User: The target is the Peptidase A2 domain-containing protein from Acinetobacter, and the binder is a 92-residue minibinder.
Target sequence: MPSVNLPLFNNSAIIQALVLPSVPRLEELTRQGLPPPPPQHVNLLVDSGASGTCIDATFLQRLNLNPTSKVPVLTPSTNGVPFYVDCYDVQLLVFHNNILDGTQTVQTPILNHHQSLRVTGNSMAGQGIDGLLGMDVLKHCLFTINGKVNSFSLWW
Starting binder, the first incumbent: MKLMSKRTFFLSALLVLLYKVVESDSPRYKNLLEMVFQAFVEEFGGEEAKKFAERFENGEASYKELYKFMKKLAKEDPEMQKNFMKLKKKLQ

A model of the two together, with the target as the first chain:
């Protein structure tokens, strides 16, 4: 069972990931003779309070993605009035801190590869993170925070 | 503790993807690897990496040679070497 065990960063569980266009989108780009956009590096807050995964729209814009749908979002800041955000289909590759030695081979688990994950594109400006990894992913994981040793783990 | 730098993150991702490509010959991982490698060269590539990328694009270098090249870059990365030394001490 692949896992990550990392220290908390400013009392938060942060993972690093790559965001890419979905596999169907990449296949369409190839059929059109177009190059794929560069993968986007993101820092995601692991957030069991978020129902879905979201990524700052700036990264999705750099991937030249077309929205696939819109969803209403209600937060305490919306005072019961929803606002609508675009959804996108992406690949998400999660890696953790890995050590590779040229004299020894160290097995490094790929934490998870979602070939098509629906994410919302929200503004995260000024928040110090690039998105949220929500319960749409976490419901398939074992997620723990151990505040006594300033760490978290994520197993799937 | 600080988050891994973007350059070191890409190096780590590339080594994982290359390990899987070299050991499994998987077309899926080959496509991912090539996308990540191109992004690494474009953003962080020095002269040596750019020259290797040209050889690789021309079919003049194998995935195994690319793996050896990326392992060399990882050995030169201070952040990766720092983490290796911590792991080595724990295993003693």
């Amino acid at each position: 069972m692949p896992s990550v065990n990392l220290p908390l960063f400013n009392n938060s569980a942060i993972i690093q990931a790559l965001v890419l266009p979905s596999v169907p989108r990449l296949e369409e780009l190839t059929r059109q003779g177009l190059p794929p956009p560069p993968p986007q590096h993101v820092n995601l807050l692991v957030d069991s309070g978020a129902s879905g995964t979201c990524i700052d729209a700036t990264f999705l814009q750099r991937l030249n993605l077309n929205p696939t749908s819109k969803v209403p979002v209600l937060t305490p800041s919306t005072n019961g009035v929803p606002f609508y955000v675009d959804c996108y289909d992406v690949q998400l590759l999660v890696f953790h801190n890995n050590i590779l030695d040229g004299t020894q081979t160290v097995q490094t688990p790929i934490l998870n590869h979602h070939q098509s994950l629906r994410v919302t594109g929200n503004s995260m400006a000024g928040q110090g993170i690039d998105g949220l990894l929500g319960m749409d992913v976490l419901k398939h994981c074992l997620f723990t925070i151990n505040g006594k040793v300033n760490s978290f783990s994520l197993w799937w | 503790m600080k988050l891994m730098s973007k350059r070191t993150f890409f190096l780590s991702a590339l080594l994982v993807l290359l390990y899987k490509v070299v050991e499994s010959d998987s077309p899926r991982y080959k496509n991912l690897l090539e996308m990540v490698f191109q992004a690494f060269v474009e953003e962080f590539g020095g002269e040596e990496a750019k020259k290797f990328a040209e050889r690789f694009e021309n079919g003049e270098a194998s995935y195994k040679e690319l793996y050896k090249f990326m392992k060399k870059l990882a050995k030169e990365d201070p952040e990766m070497q720092k983490n290796f030394m911590k792991l080595k001490k724990k295993l003693q």
Structures and binding outcomes alike are computed here; none of them has been measured.

User: The first variant carries two changes, p.Phe10Leu and p.Arg28Lys. Phe10, on the binder's helix 1, packs against the target's Leu18. Arg28, on helix 2, makes only faint contact with the target's His113 and Gln115. Is the p.Phe10Leu + p.Arg28Lys variant predicted to be the better binder here?

Expert: No, it is predicted comparable, so the incumbent stays. Leu10 still packs on the target's Leu18, while Lys28 has no lasting contact. The binder's pose shifts, and its Leu32 gains the target's Leu20. Probably leucine is greasy enough to keep the one contact Phe10 had, though the two changes were only tried together.

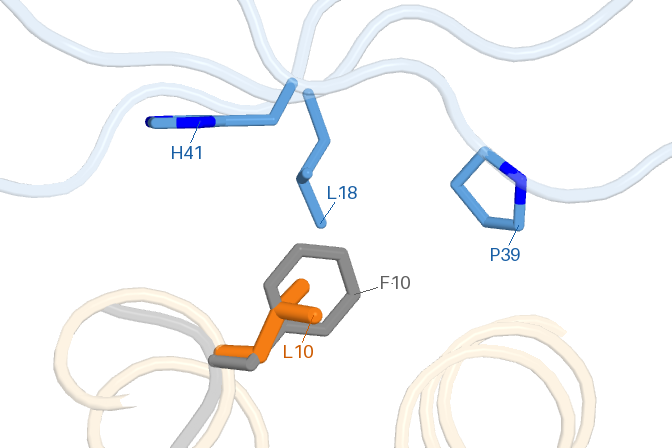
Close-up of p.Phe10Leu, with the old side chain in gray, the new one in orange and the target's Leu18, Pro39 and His41 in blue. In every panel, a dashed line is a polar contact in that particular model; the discussion ignores those that don't recur across predictions.

User: Next come p.Val16Ile and p.Leu17Gln, neighbours on helix 1. Val16 packs on the target's Phe95 and Ile110; Leu17 just grazes Ile110. Up, down, or flat: how does the p.Val16Ile + p.Leu17Gln variant affect predicted binding?

Expert: Down, and by a large margin in the prediction; the incumbent stays. The model finds no reliable placement for this variant, so there are no new contacts to read. The likelier culprit is glutamine, which puts a polar group beside a greasy patch, but nothing here separates it from the isoleucine.

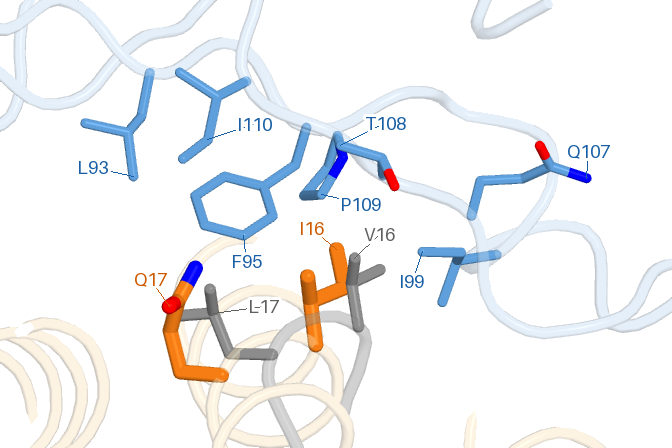
Close-up of p.Val16Ile and p.Leu17Gln, with the target's Leu93, Phe95, Ile99, Gln107, Thr108, Pro109 and Ile110.

User: Now p.Lys6Leu, near the start of helix 1. Lys6 packs against the target's His41. How does p.Lys6Leu look for predicted binding?

Expert: Poor; binding is predicted to deteriorate, and the incumbent stays. Leu6 still packs on His41, and after a shift in pose the binder's Val16 even gains the target's Pro109 and Leu111. The contacts therefore don't account for the loss. One possibility is that the lysine's positive charge matters at this spot.

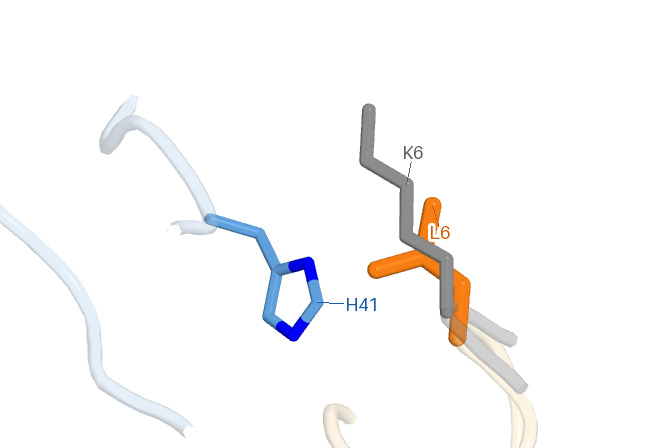
Close-up of p.Lys6Leu beside the target's His41.

User: Then p.Val36Tyr, on helix 2, where Val36 packs on the target's Leu18. Is the p.Val36Tyr variant predicted to be the better binder here?

Expert: No, it is predicted far worse, and the incumbent is unchanged. Again the model reaches no trustworthy pose, so the new contacts are unknown. Tyrosine is much larger than valine and carries a polar hydroxyl, so it probably doesn't fit where a small greasy side chain did.

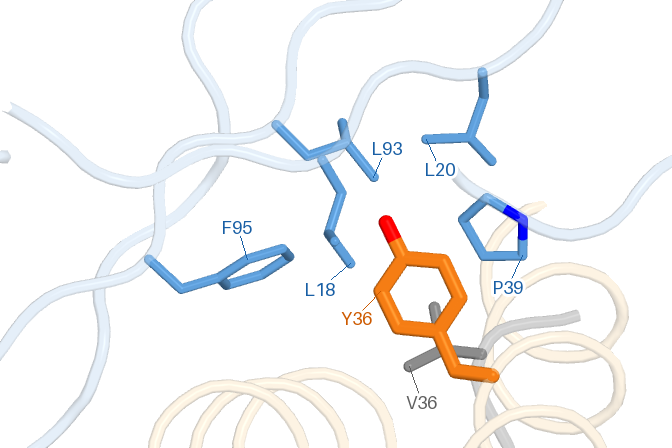
Close-up of p.Val36Tyr, with the target's Leu18, Leu20, Pro39, Leu93 and Phe95.

User: At the far end of the binder, on helix 5, is p.Leu91Phe. Leu91 has no steady contact with the target. Up, down, or flat: how does the p.Leu91Phe variant affect predicted binding?

Expert: Up. It is predicted better and becomes the incumbent. Phe91 doesn't touch the target either, but the pose shifts: the binder's Val16 now packs on the target's Ile99 and Pro109, and the side chain of Lys20 hydrogen-bonds to the backbone of Val106. The benefit seems indirect, and the contacts don't show how Phe91 brings it about.

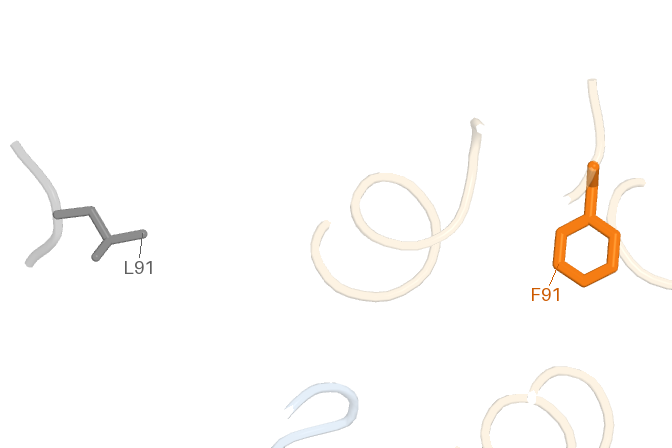
Close-up of p.Leu91Phe, with the old binder laid onto the new pose and no target residue close enough to be drawn.

User: On this new incumbent, consider p.Lys86Arg, also on helix 5. Lys86 packs on the target's Leu100. How does p.Lys86Arg look for predicted binding?

Expert: Unremarkable, with predicted binding about unchanged, so the incumbent stays. Arg86 packs on the same Leu100. Both side chains are long and positively charged, which probably makes them interchangeable here.

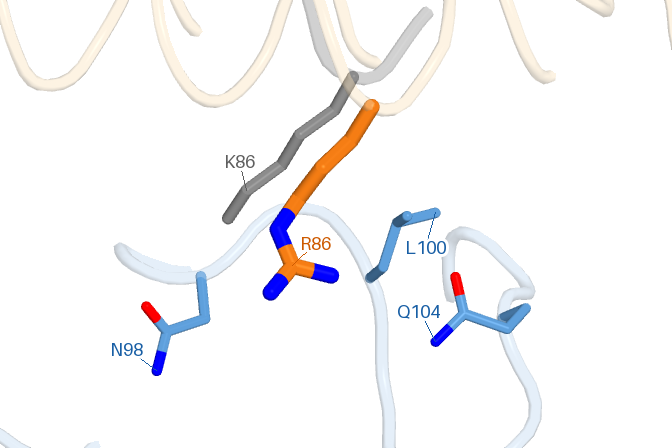
Close-up of p.Lys86Arg, with the target's Asn98, Leu100 and Gln104.

User: What about p.Glu23Leu, on helix 1? Glu23 makes only slight contact with the target's Thr105 and Val106. Is the p.Glu23Leu variant predicted to be the better binder here?

Expert: No, predicted comparable; the incumbent stays. Leu23 brushes the target's Gln104 and Val106 just as lightly. Swapping a charge for a greasy side chain probably matters little where contact is this thin.

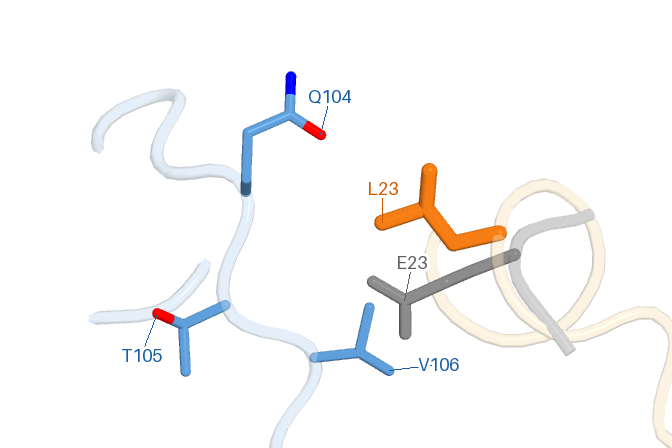
Close-up of p.Glu23Leu, with the target's Gln104, Thr105 and Val106.

User: Back to position 17, this time with p.Leu17Tyr alone. In the incumbent, Leu17 packs on the target's Phe95. Up, down, or flat: how does the p.Leu17Tyr variant affect predicted binding?

Expert: Down; it is predicted worse, and the incumbent stays. Tyr17 still packs on Phe95, but its neighbours suffer. The binder's Val16 loses Phe95, Tyr19 loses the target's Val106, and Lys20 loses its hydrogen bond to the Val106 backbone. The bulkier tyrosine may be crowding this stretch of the helix.

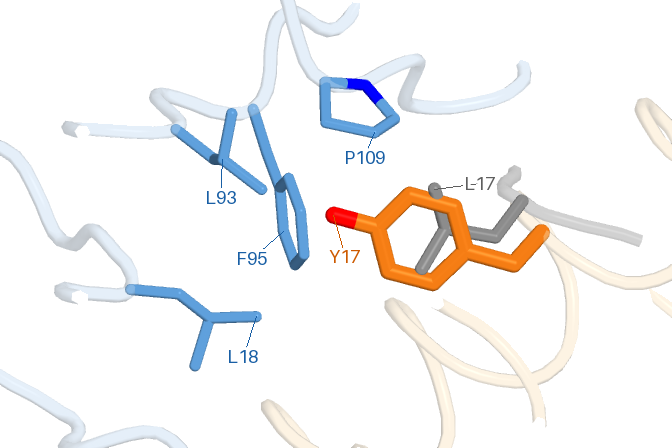
Close-up of p.Leu17Tyr, with the target's Leu18, Leu93, Phe95 and Pro109.

User: Next is p.Ala13Ile, on the same helix. Ala13 packs on the target's Phe95. How does p.Ala13Ile look for predicted binding?

Expert: Unremarkable: binding is predicted about the same, and the incumbent stays. Ile13 reaches more of the target, packing on Leu18, Leu93, Phe95 and Leu111. But the pose shifts, and other contacts are traded: the binder's Met4 and Ser12 gain Phe95, while Leu17 loses it, Leu3 loses Phe9 and Val16 loses Ile99. The gains and losses probably cancel.

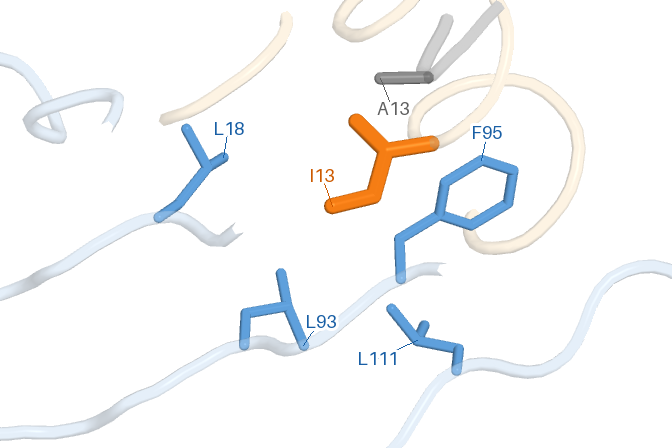
Close-up of p.Ala13Ile, with the target's Leu18, Leu93, Phe95 and Leu111.

User: Another pair: p.Met1His, in the opening loop, and p.Leu32Glu, on helix 2. Met1 packs on the target's Pro7, and Leu32 on its Leu93. Is the p.Met1His + p.Leu32Glu variant predicted to be the better binder here?

Expert: No, predicted worse, so the incumbent stays. His1 keeps Pro7. Glu32 has only weak contact with the target's Leu20, Gln91, Leu93 and His113. The binder's Lys20 also loses its contacts with Val106, and Arg28 its hydrogen bond to Gln91. A charged glutamate among leucines is the likelier problem, though the pair was not split.

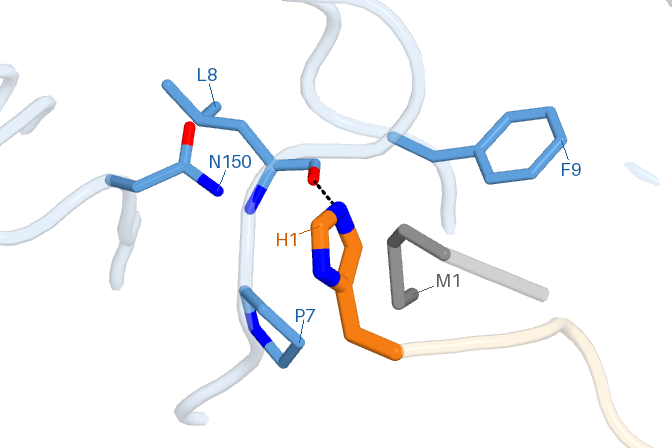
Close-up of p.Met1His, with the target's Pro7, Leu8, Phe9 and Asn150.

User: Position 36 again, now with p.Val36Met. Val36 still packs on the target's Leu18. Up, down, or flat: how does the p.Val36Met variant affect predicted binding?

Expert: Down; it is predicted worse, and the incumbent holds. Met36 keeps Leu18 and adds the target's Pro39, yet two hydrogen bonds elsewhere disappear: Lys20 to the Val106 backbone and Tyr29 to Thr108. Methionine is greasy like valine but longer, so size may be the trouble here, as it could be for tyrosine.

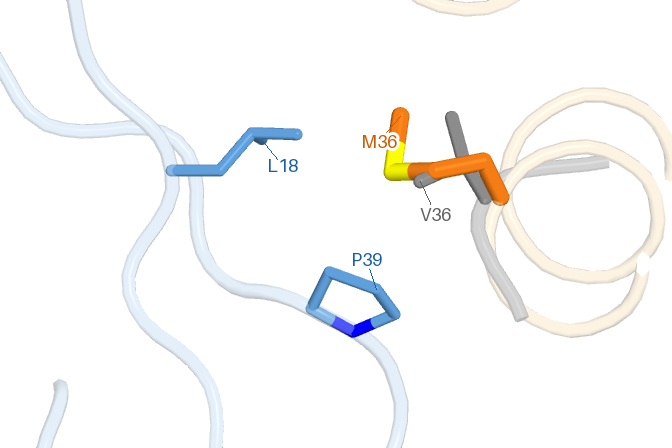
Close-up of p.Val36Met, with the target's Leu18 and Pro39.

User: Now p.Met4Leu with p.Lys20Ala. Met4, in the opening loop, forms a hydrogen bond from its backbone to the target's Gln16. Lys20, on helix 1, packs on Val106 and hydrogen-bonds to that residue's backbone. How does p.Met4Leu + p.Lys20Ala look for predicted binding?

Expert: Promising: binding is predicted to improve, and this variant becomes the incumbent. Leu4 keeps the backbone bond to Gln16, while Ala20 only skims the target's Pro109. The binder's Tyr19 now makes the side-chain hydrogen bond to the Val106 backbone, Leu17 gains Ile110 and Leu3 gains Gln16. Some contacts go, including Tyr29's bond to Thr108. Perhaps the smaller alanine leaves room for Tyr19, but the credit can't be divided between the two changes.

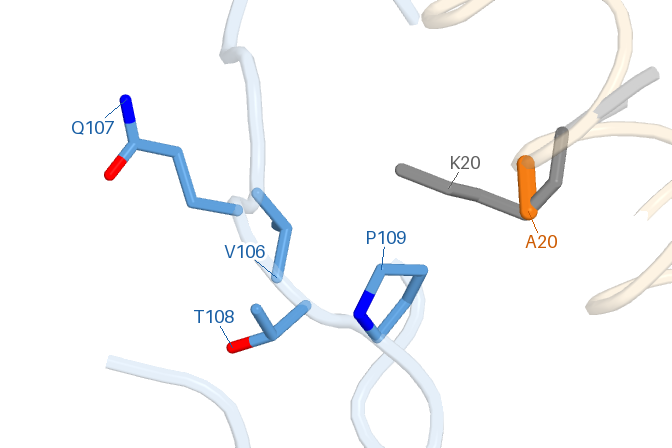
Close-up of p.Lys20Ala, with the target's Val106, Gln107, Thr108 and Pro109.

User: On that incumbent, try p.Phe9Val, on helix 1. Phe9 packs on five target residues: Gln16, Ala17, Leu18, His41 and Phe95. Is the p.Phe9Val variant predicted to be the better binder here?

Expert: No, predicted worse; the incumbent stays. Val9 keeps only Gln16 and His41. Elsewhere the binder's Leu17 loses Ile110, and Tyr19 loses its bond to the Val106 backbone. Valine is probably too small to fill the space the aromatic ring occupied.

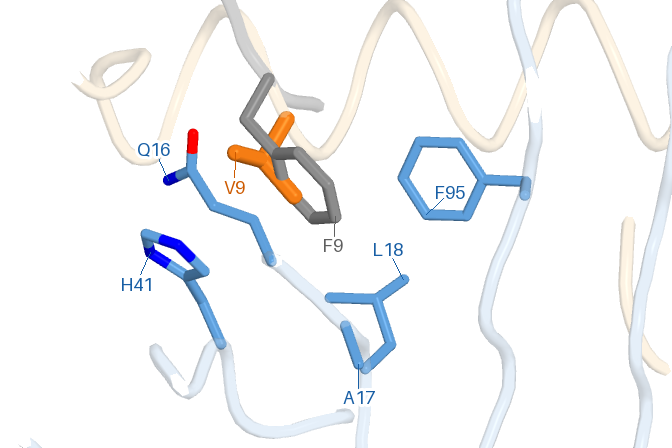
Close-up of p.Phe9Val, with the target's Gln16, Ala17, Leu18, His41 and Phe95.

User: Then p.Leu3Met, in the opening loop. Leu3 packs on the target's Ile14 and Gln16. Up, down, or flat: how does the p.Leu3Met variant affect predicted binding?

Expert: Flat, by prediction; the incumbent stays. Met3 packs on the same two residues, and the binder's Met1 picks up the target's Asn97. Two greasy side chains of similar size probably do the same job here.

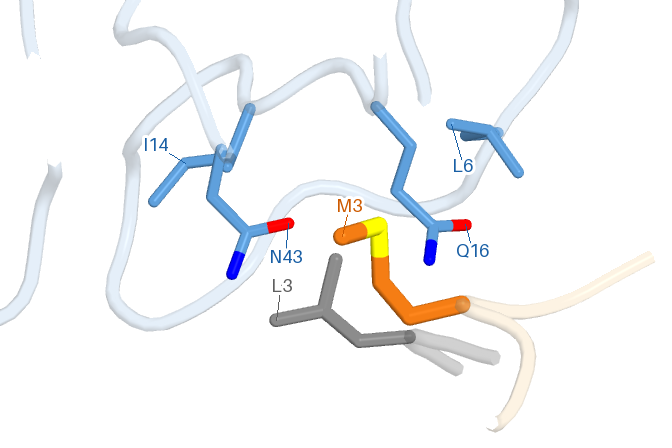
Close-up of p.Leu3Met, with the target's Leu6, Ile14, Gln16 and Asn43.

User: Position 17 once more, with p.Leu17Met. Leu17 now packs on both Phe95 and Ile110 of the target. How does p.Leu17Met look for predicted binding?

Expert: Poor; binding is predicted to deteriorate sharply, and the incumbent stays. Met17 has just a light touch on Phe95. The pose shifts, and the binder loses Tyr19's bond to the Val106 backbone, Arg28's bond to Gln91 and Tyr29's packing on Ile110. Methionine is as greasy as leucine, more or less, so shape probably counts here as well as polarity.

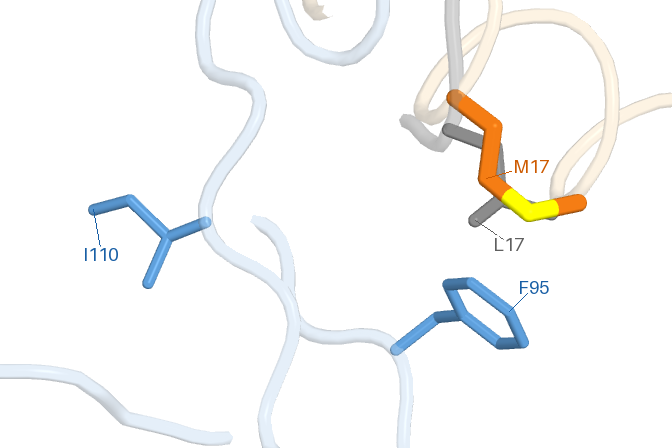
Close-up of p.Leu17Met, with the target's Phe95 and Ile110.

User: Position 6 returns with p.Lys6Ser. Lys6 packs on the target's His41. Is the p.Lys6Ser variant predicted to be the better binder here?

Expert: No, predicted far worse, so the incumbent stays. Ser6 packs on His41 and even hydrogen-bonds to it, but the binder's Leu17 loses Ile110, and Tyr19 loses both Pro109 and its bond to the Val106 backbone. Serine is short and uncharged, so it may lack both the reach and the charge of lysine.

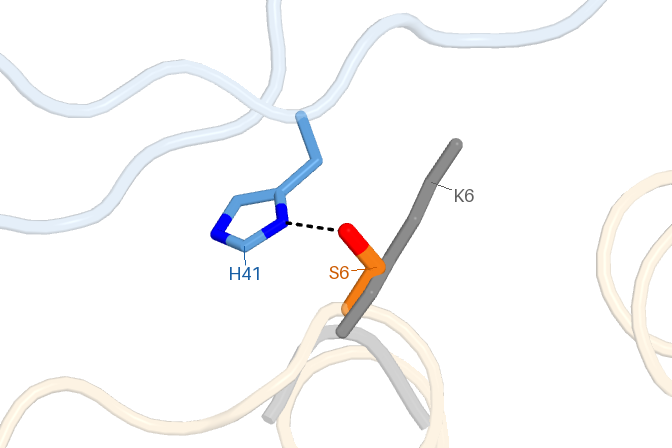
Close-up of p.Lys6Ser beside the target's His41.

User: Another pair, p.Ala20Lys and p.Met35Glu. Ala20, on helix 1, barely meets the target's Pro109. Met35, on helix 2, packs on Leu20, Leu26 and Pro36. Up, down, or flat: how does the p.Ala20Lys + p.Met35Glu variant affect predicted binding?

Expert: Down, by a wide predicted margin; the incumbent stays. Lys20 packs on Pro109, but Glu35 keeps only Pro36. The binder's Tyr19 loses Pro109 and its bond to the Val106 backbone, and Tyr29 loses Ile110. A charge facing two leucines is a plausible cause, though the lysine may share the blame.

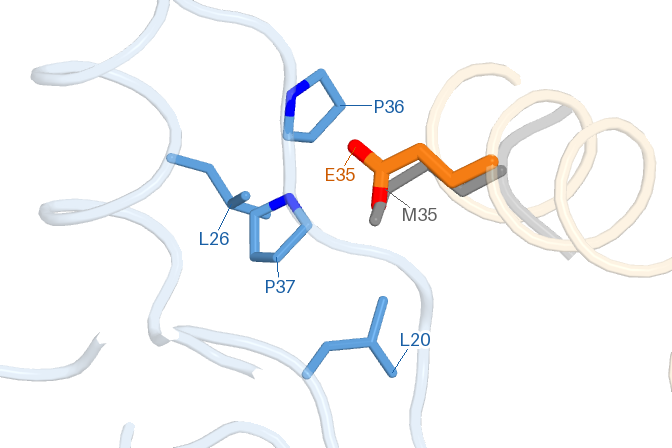
Close-up of p.Met35Glu, with the target's Leu20, Leu26, Pro36 and Pro37.

User: And p.Lys2Arg, in the opening loop? Lys2 has no steady contact with the target. How does p.Lys2Arg look for predicted binding?

Expert: Unremarkable, with predicted binding about the same; the incumbent stays. Arg2 has no steady contact either, and the positive charge is kept, so little would be expected to change.

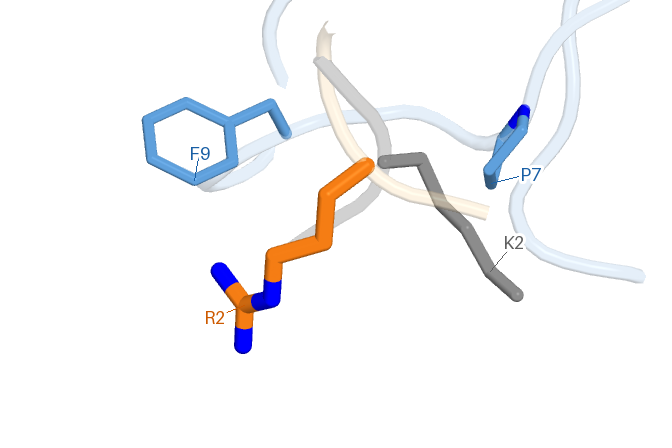
Close-up of p.Lys2Arg, with the target's Pro7 and Phe9.

User: Which design is best overall, and what does this target want from a binder?

Expert: The best is the incumbent carrying p.Leu91Phe, p.Met4Leu and p.Lys20Ala, predicted to bind far better than the starting design.
Final binder: MKLLSKRTFFLSALLVLLYAVVESDSPRYKNLLEMVFQAFVEEFGGEEAKKFAERFENGEASYKELYKFMKKLAKEDPEMQKNFMKLKKKFQ

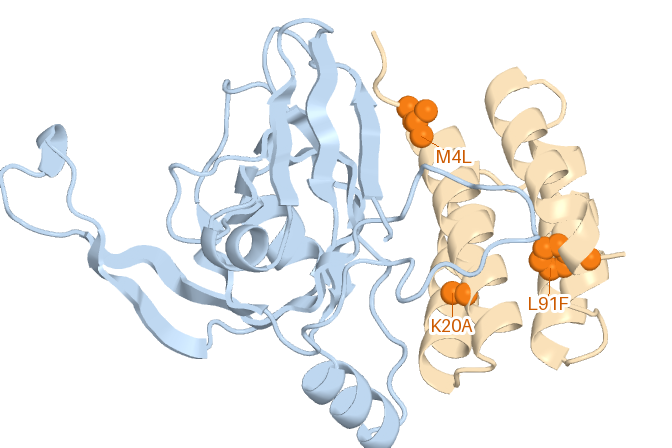
The whole final complex, with the target in pale blue, the binder in pale orange and the side chains that differ from the start as orange spheres.

Expert: The predictions favor a greasy face on helices 1 and 2, set against the target's Leu18, Leu20, Leu93, Phe95 and Ile110. Position 9 wants a large aromatic: Phe9 covers ground that valine can't. Position 17 wants leucine, since tyrosine and methionine both lose out alone, and glutamine does so alongside another change. Position 36 wants something small and greasy like valine, not methionine or tyrosine. Position 6 wants lysine: neither leucine nor serine replaces it, even though both still touch His41.

Positions 32 and 35 appear to want greasy side chains too. Glutamate fares badly at each, but always with a second change present, so that lesson is less certain. Tyr19's side-chain bonds to the backbone of Gln104 and Val106 also look worth protecting. The one to Val106 is missing in several of the weaker variants, though Tyr19 itself was never changed.

There is freedom at positions 2, 3, 13, 23 and 86, where the single swaps tried make little predicted difference. On helix 5, Lys86, Leu87 and Lys90 hold the target's loop around Ile99 and Gly102; of these, only Lys86 was tested, and arginine serves as well. Phe91 is a reminder that a residue with no contact of its own can still help. What to avoid, on these predictions, is charge in the greasy face, extra bulk at position 36, and judging a change only by whether its own contact survives.